How can one protein cover a surface where oily side chains sit among acids and bases? Burying the oily groups is favorable, but polar groups stripped of water need new partners. That is the problem a nanobody faces at this site on glutaredoxin 2 from Gammaproteobacteria.

Target sequence: MKPAVTLYHRDGCHLCERMLHELCSLRDELGFEIREVDIDEDPALRQRFHAKIPVLAVGEEILCCHFLDERGLRLELAGD

Starting nanobody: EVQLLESGGGEVQPGGSLRLSCAASGFTISTFFMSWYRQAPGKQREWVSTIQVSGMQAYAESVKGRFTISRDNAKNTLYLQMSSLRAEDTAVYYCAAFRWSIYNDGGGDYWGQGTLVTVKP

Structure prediction before any mutation:
């Protein structure tokens, strides 16, 4: 089973679109699945993340906010 | 007990520079997402910059190229070097620390009291 990364995002977020594009370009090389979560569909997620989007998480831990940390993603997927 | 204490704010002419400091106690900043936010009177709080746990730096478009975020892990202190300041940068600047967990468990987010930066017209 491939590891999943979760991208917390909202419509109209240009940084979110950029991060998703970068994730798609890395997906085949690193072997992960992308799960997209629209924070506006859940008031708790909106409150938690509206100032931080895009938020990329691996499992239950936030890896990076606003811009993709590609080095960090590679280390996280390789280390476990 | 967690505390974030901002300093370094003040009045400055357009084009000037200031360096803000945020001294942290009660936790280790290198294990948190450390951020600067700002709030002008009557406006919503706005993200300015974040230094990721990895050390990677991110900036809002409105400040990119003018502001530099950094941290000194030995002093447990976050900095924001501001240059080429404009009237639109006038705001109270807040230091914030965010945890790496996706859960909002009450121990994850910390905010300072803020330091005022005024760029005179």
């Amino acid at each position: 089973m491939k590891p999943a990364v979760t991208l917390y995002h909202r419509d109209g977020c240009h940084l979110c679109e950029r991060m998703l594009h970068e994730l798609c370009s890395l997906r085949d090389e690193l072997g992960f699945e992308i799960r997209e979560v629209d924070i506006d569909e859940d008031p708790a997620l909106r409150q938690r993340f509206h100032a931080k989007i895009p938020v990329l998480a691996v499992g239950e831990e936030i890896l990076c906010c606003h811009f993709l940390d590609e080095r960090g993603l590679r280390l996280e997927l390789a280390g476990d | 007990e967690v505390q974030l204490l901002e300093s370094g704010g003040g009045e400055v002419q357009p084009g000037g520079s200031l360096r803000l400091s945020c001294a942290a106690s009660g936790f280790t900043i290198s294990t948190f997402f450390m951020s600067w936010y700002r709030q002008a009177p009557g406006k919503q709080r706005e993200w300015v910059s974040t230094i990721q746990v990895s050390g990677m730096q991110a900036y809002a478009e409105s400040v990119k190229g003018r502001f530099t975020i950094s941290r000194d892990n030995a002093k447990n202190t976050l900095y924001l070097q501001m240059s080429s300041l404009r009237a639109e940068d006038t705001a109270v600047y807040y230091c914030a620390a965010f945890r790496w967990s996706i859960y909002n468990d009450g121990g994850g987010d910390y905010w300072g009291q803020g330091t005022l930066v005024t760029v005179k017209p």

Nothing here is measured in a lab: structures and outcomes alike are computed predictions. Each design is made from the best so far, the incumbent, and compared with it. Numbering is sequential along each chain, without an antibody scheme. Every change is to the binder, whose binding loops are CDR1, CDR2 and CDR3.

## Design 1

Q: Does changing isoleucine 102 to tyrosine beat the incumbent?

A: No, it is predicted to underperform. Neither this design nor the start docks reliably, so contacts cannot explain the effect of a ring in this part of CDR3.

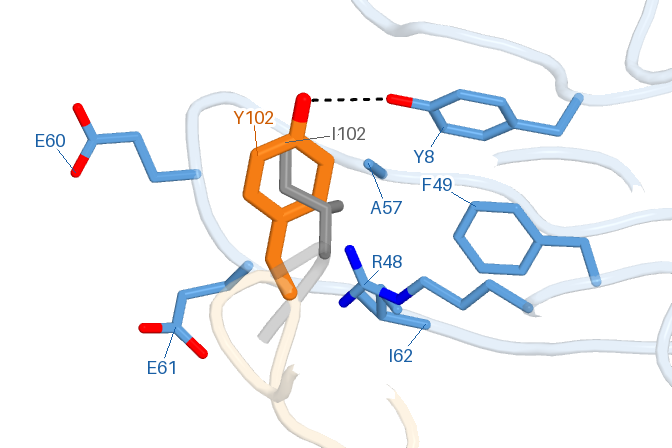
Isoleucine 102 (old side chain, gray) to tyrosine (new, orange), with target residues including Tyr8, Phe49 and Glu60 in blue. Each close-up shows one of several predicted models, with close polar atoms joined by dashes; the description keeps to bonds found in a majority of the models.

## Design 2

Q: Is the binder improved by isoleucine 102 to proline?

A: It appears not; predicted binding worsens. Proline restricts the backbone and removes its amide hydrogen, though the placement is too uncertain to blame either.

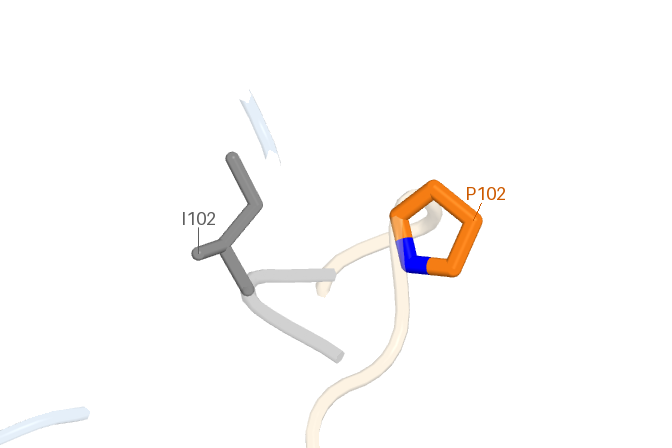
Isoleucine 102 to proline, with the old binder overlaid on the new pose and no target residue close enough to draw.

## Design 3

Q: Can you predict how alanine 58 to leucine shifts affinity?

A: Downward; affinity is expected to drop. Leucine adds bulk to CDR2, but no dependable model shows where that bulk goes.

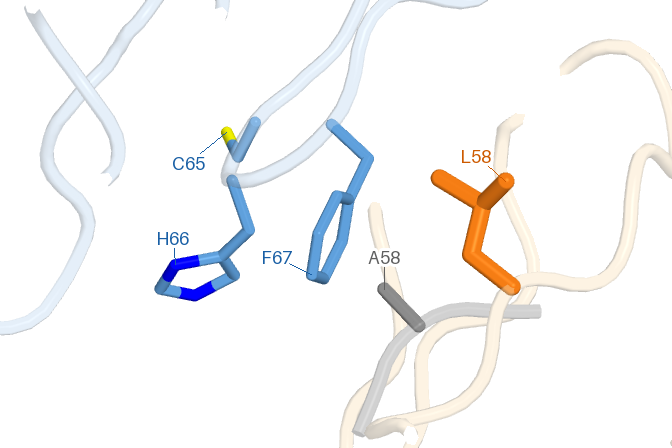
Alanine 58 to leucine, with target Cys65, His66 and Phe67.

## Design 4

Q: Which way does predicted binding move with glutamine 52 to isoleucine?

A: Downward. This CDR2 side chain loses its ability to hydrogen-bond, which may matter, although the complex remains unresolved.

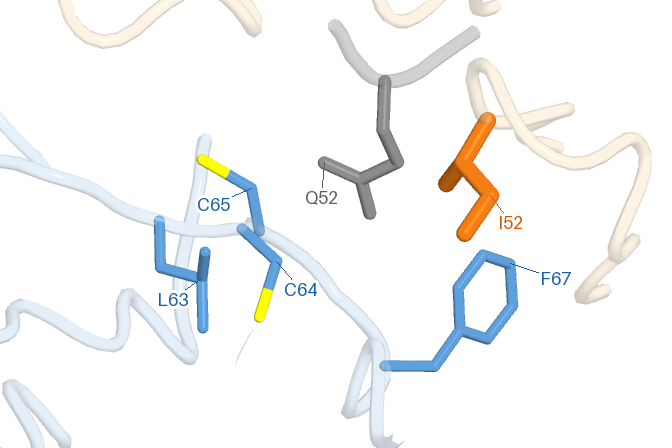
Glutamine 52 to isoleucine, with target Cys64, Cys65 and Phe67.

## Design 5

Q: Does the serine 54 to threonine variant outperform the incumbent?

A: No, predicted performance is on par. Threonine keeps a hydroxyl in CDR2 and hydrogen-bonds to target Asp69. Its extra methyl brings no evident gain, so serine stays.

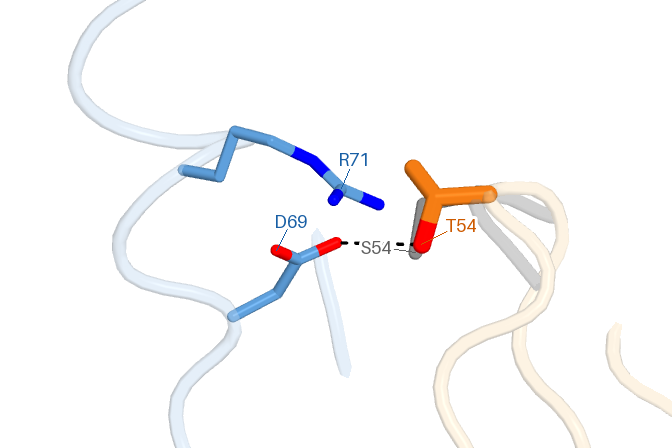
Serine 54 to threonine, with target Asp69 and Arg71.

## Design 6

Q: Does isoleucine 102 to valine improve the binder?

A: It appears not; the prediction hardly moves. The contacts are uncertain, but both side chains are branched and oily, so valine plausibly does the same job. Isoleucine stays.

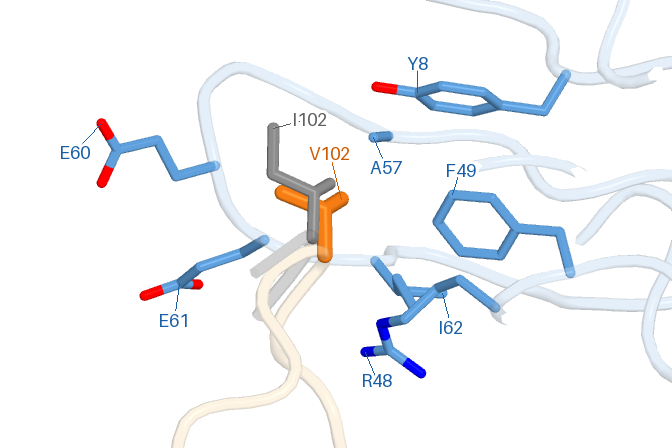
Isoleucine 102 to valine, with target Tyr8, Phe49 and Ile62.

## Design 7

Q: How would you expect serine 101 to aspartate to shift affinity?

A: Downward; predicted affinity drops. CDR3 gains a negative charge, but without a settled pose the cause stays open.

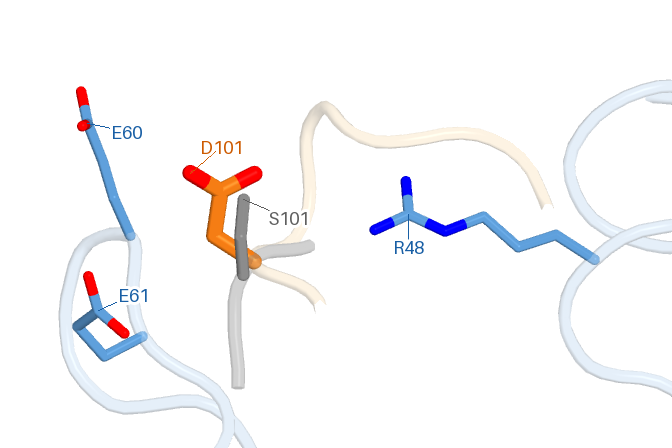
Serine 101 to aspartate, with target Arg48, Glu60 and Glu61.

## Design 8

Q: Where does modelled binding go with asparagine 104 to glutamate?

A: Upward. The binder now takes a credible pose, with Glu104 of CDR3 against Arg48 in a target helix. A longer, negative side chain may suit that positive neighbor, though no salt bridge is seen. This becomes the incumbent.

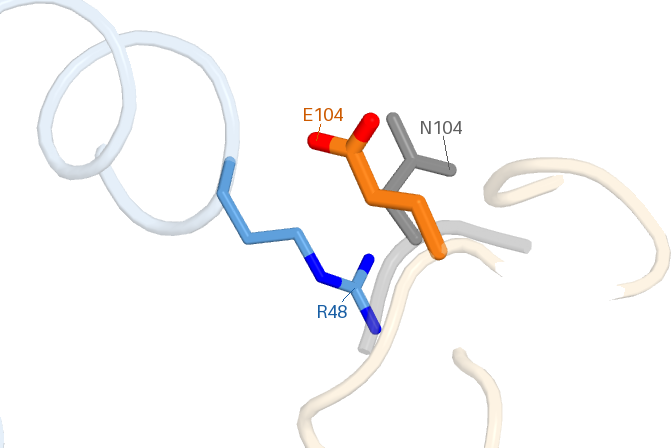
Asparagine 104 to glutamate, with target Arg48.

## Design 9

Q: Is it fair to say that isoleucine 102 to lysine beats the incumbent?

A: No, it is predicted to underperform. Ile102 rests against target Tyr8 and Glu60, while its backbone hydrogen-bonds to Arg48 and to the backbone of Glu60. With lysine the pose becomes uncertain, suggesting that a long, charged chain replaces a compact, oily one poorly.

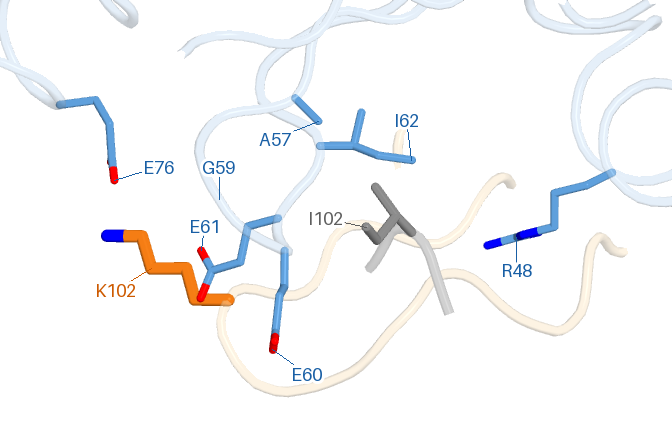
Isoleucine 102 to lysine, overlaid on the earlier pose, with target Arg48, Glu60 and Ile62.

## Design 10

Q: Is the binder improved by glutamine 57 to threonine?

A: It appears so; predicted binding improves. In CDR2, Gln57 has no lasting target contact, and Thr57 only grazes target Phe67. Binder Thr50, however, now leans on target His66, so the benefit may come indirectly through loop shape. The change is kept.

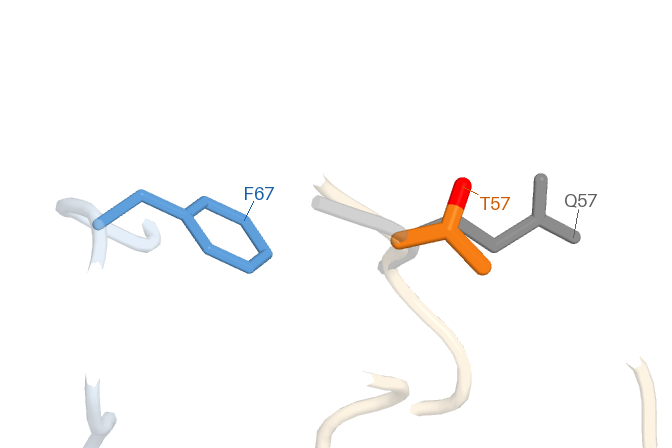
Glutamine 57 to threonine, with target Phe67.

## Design 11

Q: Can you predict how phenylalanine 33 to tyrosine shifts affinity?

A: Sharply downward, by computation. Phe33 of CDR1 lies across the target strand from Ile62 to Cys65, and with tyrosine no reliable pose remains. The added hydroxyl may crowd the strand or be buried without a partner.

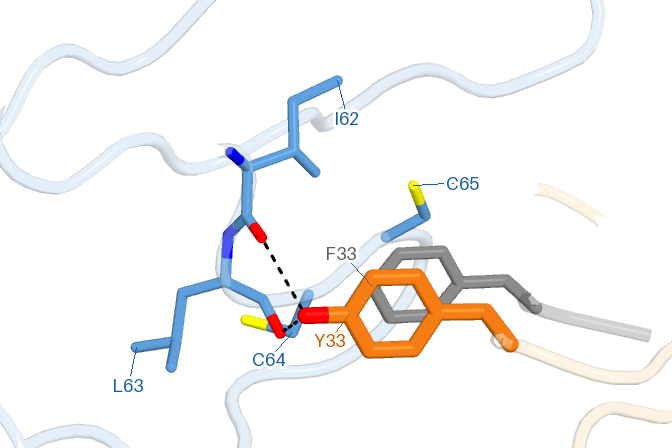
Phenylalanine 33 to tyrosine, with target Ile62, Leu63, Cys64 and Cys65.

## Design 12

Q: Which way does predicted binding move with glutamine 52 to leucine?

A: Steeply downward. Gln52 packs against target Cys64 and Phe67 and hydrogen-bonds to the backbone of Cys65 and Phe67. Leucine is similar in size but cannot make those bonds, which probably explains why docking becomes uncertain.

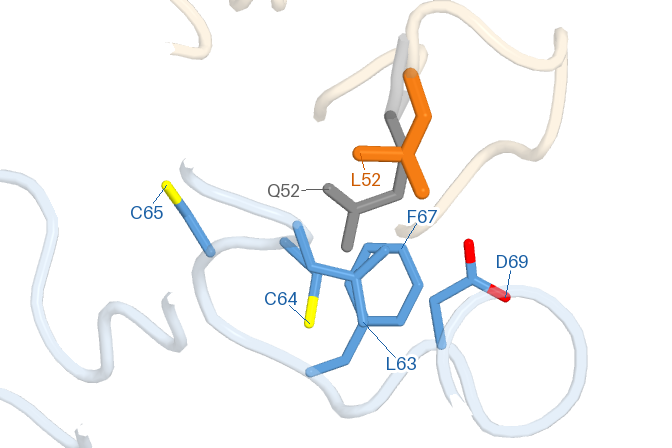
Glutamine 52 to leucine, with target Cys64, Cys65 and Phe67.

## Design 13

Q: Does the isoleucine 102 to glycine variant outperform the incumbent?

A: No, it is predicted to fall far behind. Ile102 touches target Glu60 and pairs with its backbone, whereas the glycine design has no settled placement. Glycine could still form backbone bonds, so lost packing and added flexibility are likelier causes.

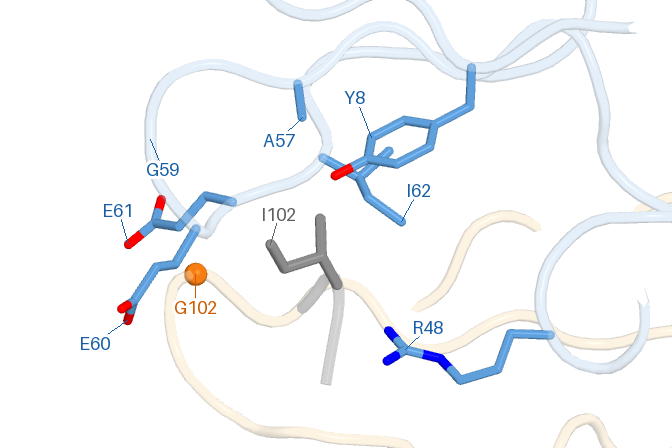
Isoleucine 102 to glycine, overlaid on the earlier pose, with target Tyr8, Glu60 and Ile62.

## Design 14

Q: Is the present incumbent improved by glutamine 52 to isoleucine?

A: It appears not; predicted binding worsens greatly. The amide that bonds to the backbone of target Cys65 and Phe67 is gone, as is a trustworthy pose. As with leucine, oily bulk seems no substitute.

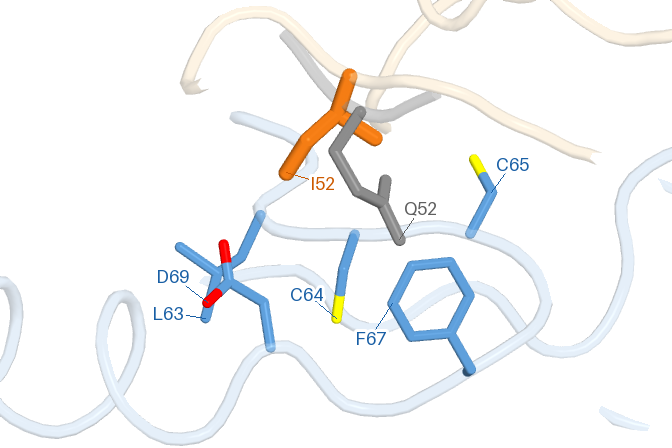
Glutamine 52 to isoleucine, with target Cys65, Phe67 and Asp69.

## Design 15

Q: How would you expect serine 54 to histidine to shift affinity?

A: Downward; predicted affinity drops. Ser54 hydrogen-bonds to target Asp69, while histidine merely brushes Asp69 and Gly72. Since threonine is tolerated, a small hydroxyl-bearing side chain seems to suit this carboxylate.

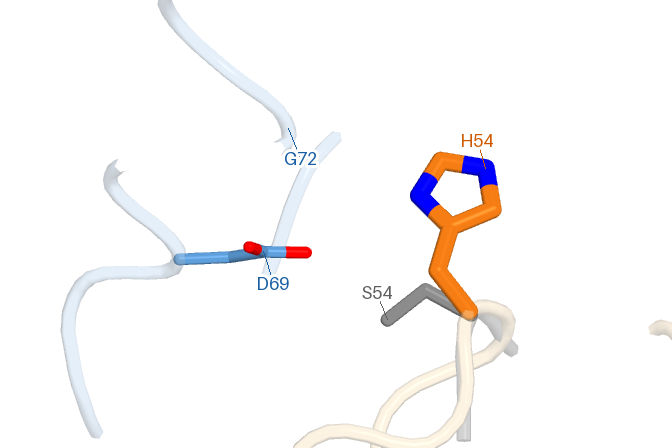
Serine 54 to histidine, with target Asp69 and Gly72.

## Design 16

Q: Where does modelled binding go with tryptophan 100 to proline?

A: Upward. This CDR3 position gives up packing against target Glu61 but keeps its backbone hydrogen bond to the backbone of Ile62. Proline may hold the loop in a shape suited to that strand, outweighing the lost contact. The change is carried forward.

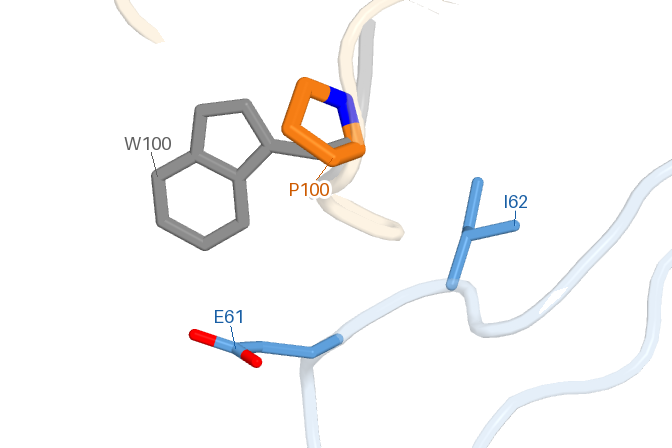
Tryptophan 100 to proline, with target Glu61 and Ile62.

## Design 17

Q: Does changing methionine 56 to serine beat the incumbent?

A: Yes, it is predicted to outperform it. Met56 of CDR2 lies against target Phe67 and Asp69. Serine keeps the Phe67 contact and offers Asp69 a hydrogen bond, probably a better match for an acid. Binder Thr50 also gains contact with Phe67. This is the new incumbent.

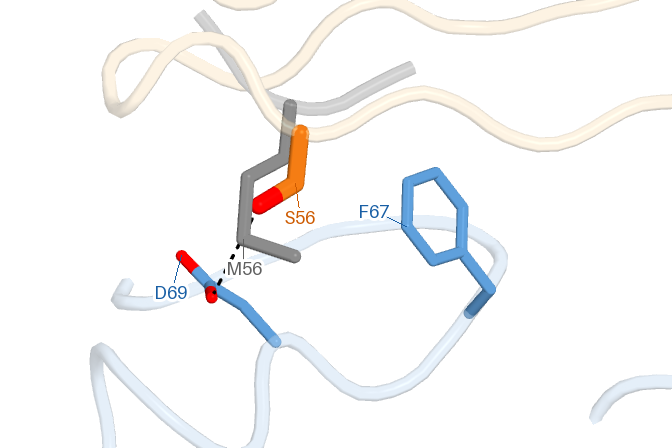
Methionine 56 to serine, with target Phe67 and Asp69.

## Design 18

Q: Is the binder improved by alanine 58 to tyrosine?

A: It appears not; predicted binding is far worse. Alanine sits against target Phe67, and tyrosine leaves the complex ill defined. Leucine also loses here, suggesting there is room for only a small side chain.

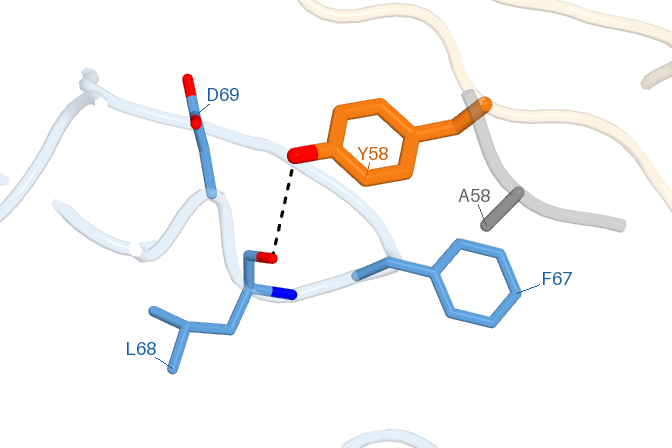
Alanine 58 to tyrosine, with target Phe67, Leu68 and Asp69.

## Design 19

Q: Can you predict how serine 56 to tyrosine shifts affinity?

A: Downward; a large drop is expected. Tyrosine packs against target Leu68 and Asp69 and hydrogen-bonds to the Leu68 backbone, but forfeits serine's Phe67 contact and Asp69 bond. Binder Tyr37 and Thr50 lose their hydrogen bonds to target His66, and binder Trp47 trades target Leu15 for Phe67. Fitting the ring apparently disturbs the wider interface.

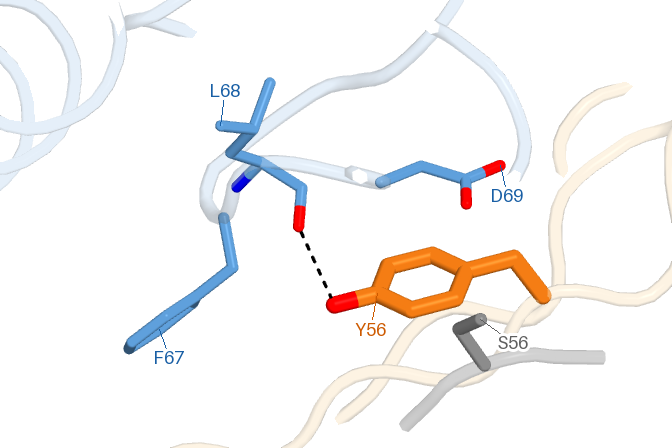
Serine 56 to tyrosine, with target Phe67, Leu68 and Asp69.

## What the target wants

Design 17 is the best of the series, with a confidently modelled interface and far better predicted binding than the start. It combines asparagine 104 to glutamate, glutamine 57 to threonine, tryptophan 100 to proline and methionine 56 to serine.

Final sequence: EVQLLESGGGEVQPGGSLRLSCAASGFTISTFFMSWYRQAPGKQREWVSTIQVSGSTAYAESVKGRFTISRDNAKNTLYLQMSSLRAEDTAVYYCAAFRPSIYEDGGGDYWGQGTLVTVKP

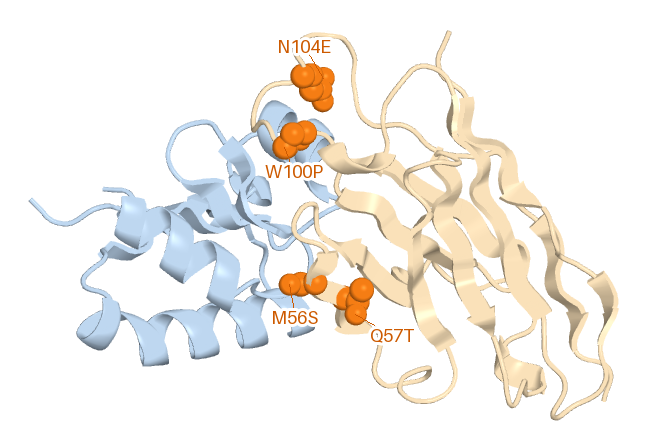
The final complex, with the target pale blue, the binder pale orange and side chains that differ from the start as orange spheres.

Part of the modelled interface goes untested. Binder Tyr37, Trp47, Thr50 and Phe98 surround target His66, while binder Tyr103 hydrogen-bonds to target Glu60, and binder Asp109 forms a salt bridge with target Lys52.

Along the target's strand, the predictions favor oily packing and backbone pairing. That means phenylalanine at binder position 33, proline rather than tryptophan at 100, and a branched hydrophobic residue at 102, where isoleucine meets target Tyr8, Phe49, Glu60 and Ile62. They also favor glutamate at 104, beside target Arg48.

At the target loop bearing Phe67 and Asp69, they favor a compact, hydrogen-bonding CDR2: glutamine at 52 for the target's backbone, small hydroxyl side chains at 54 and 56 for Asp69, threonine at 57 and alanine at 58. They argue against bulk at 54, 56 or 58, oily replacements at 52, a ring hydroxyl at 33, aspartate at 101, and tyrosine, lysine, proline or glycine at 102.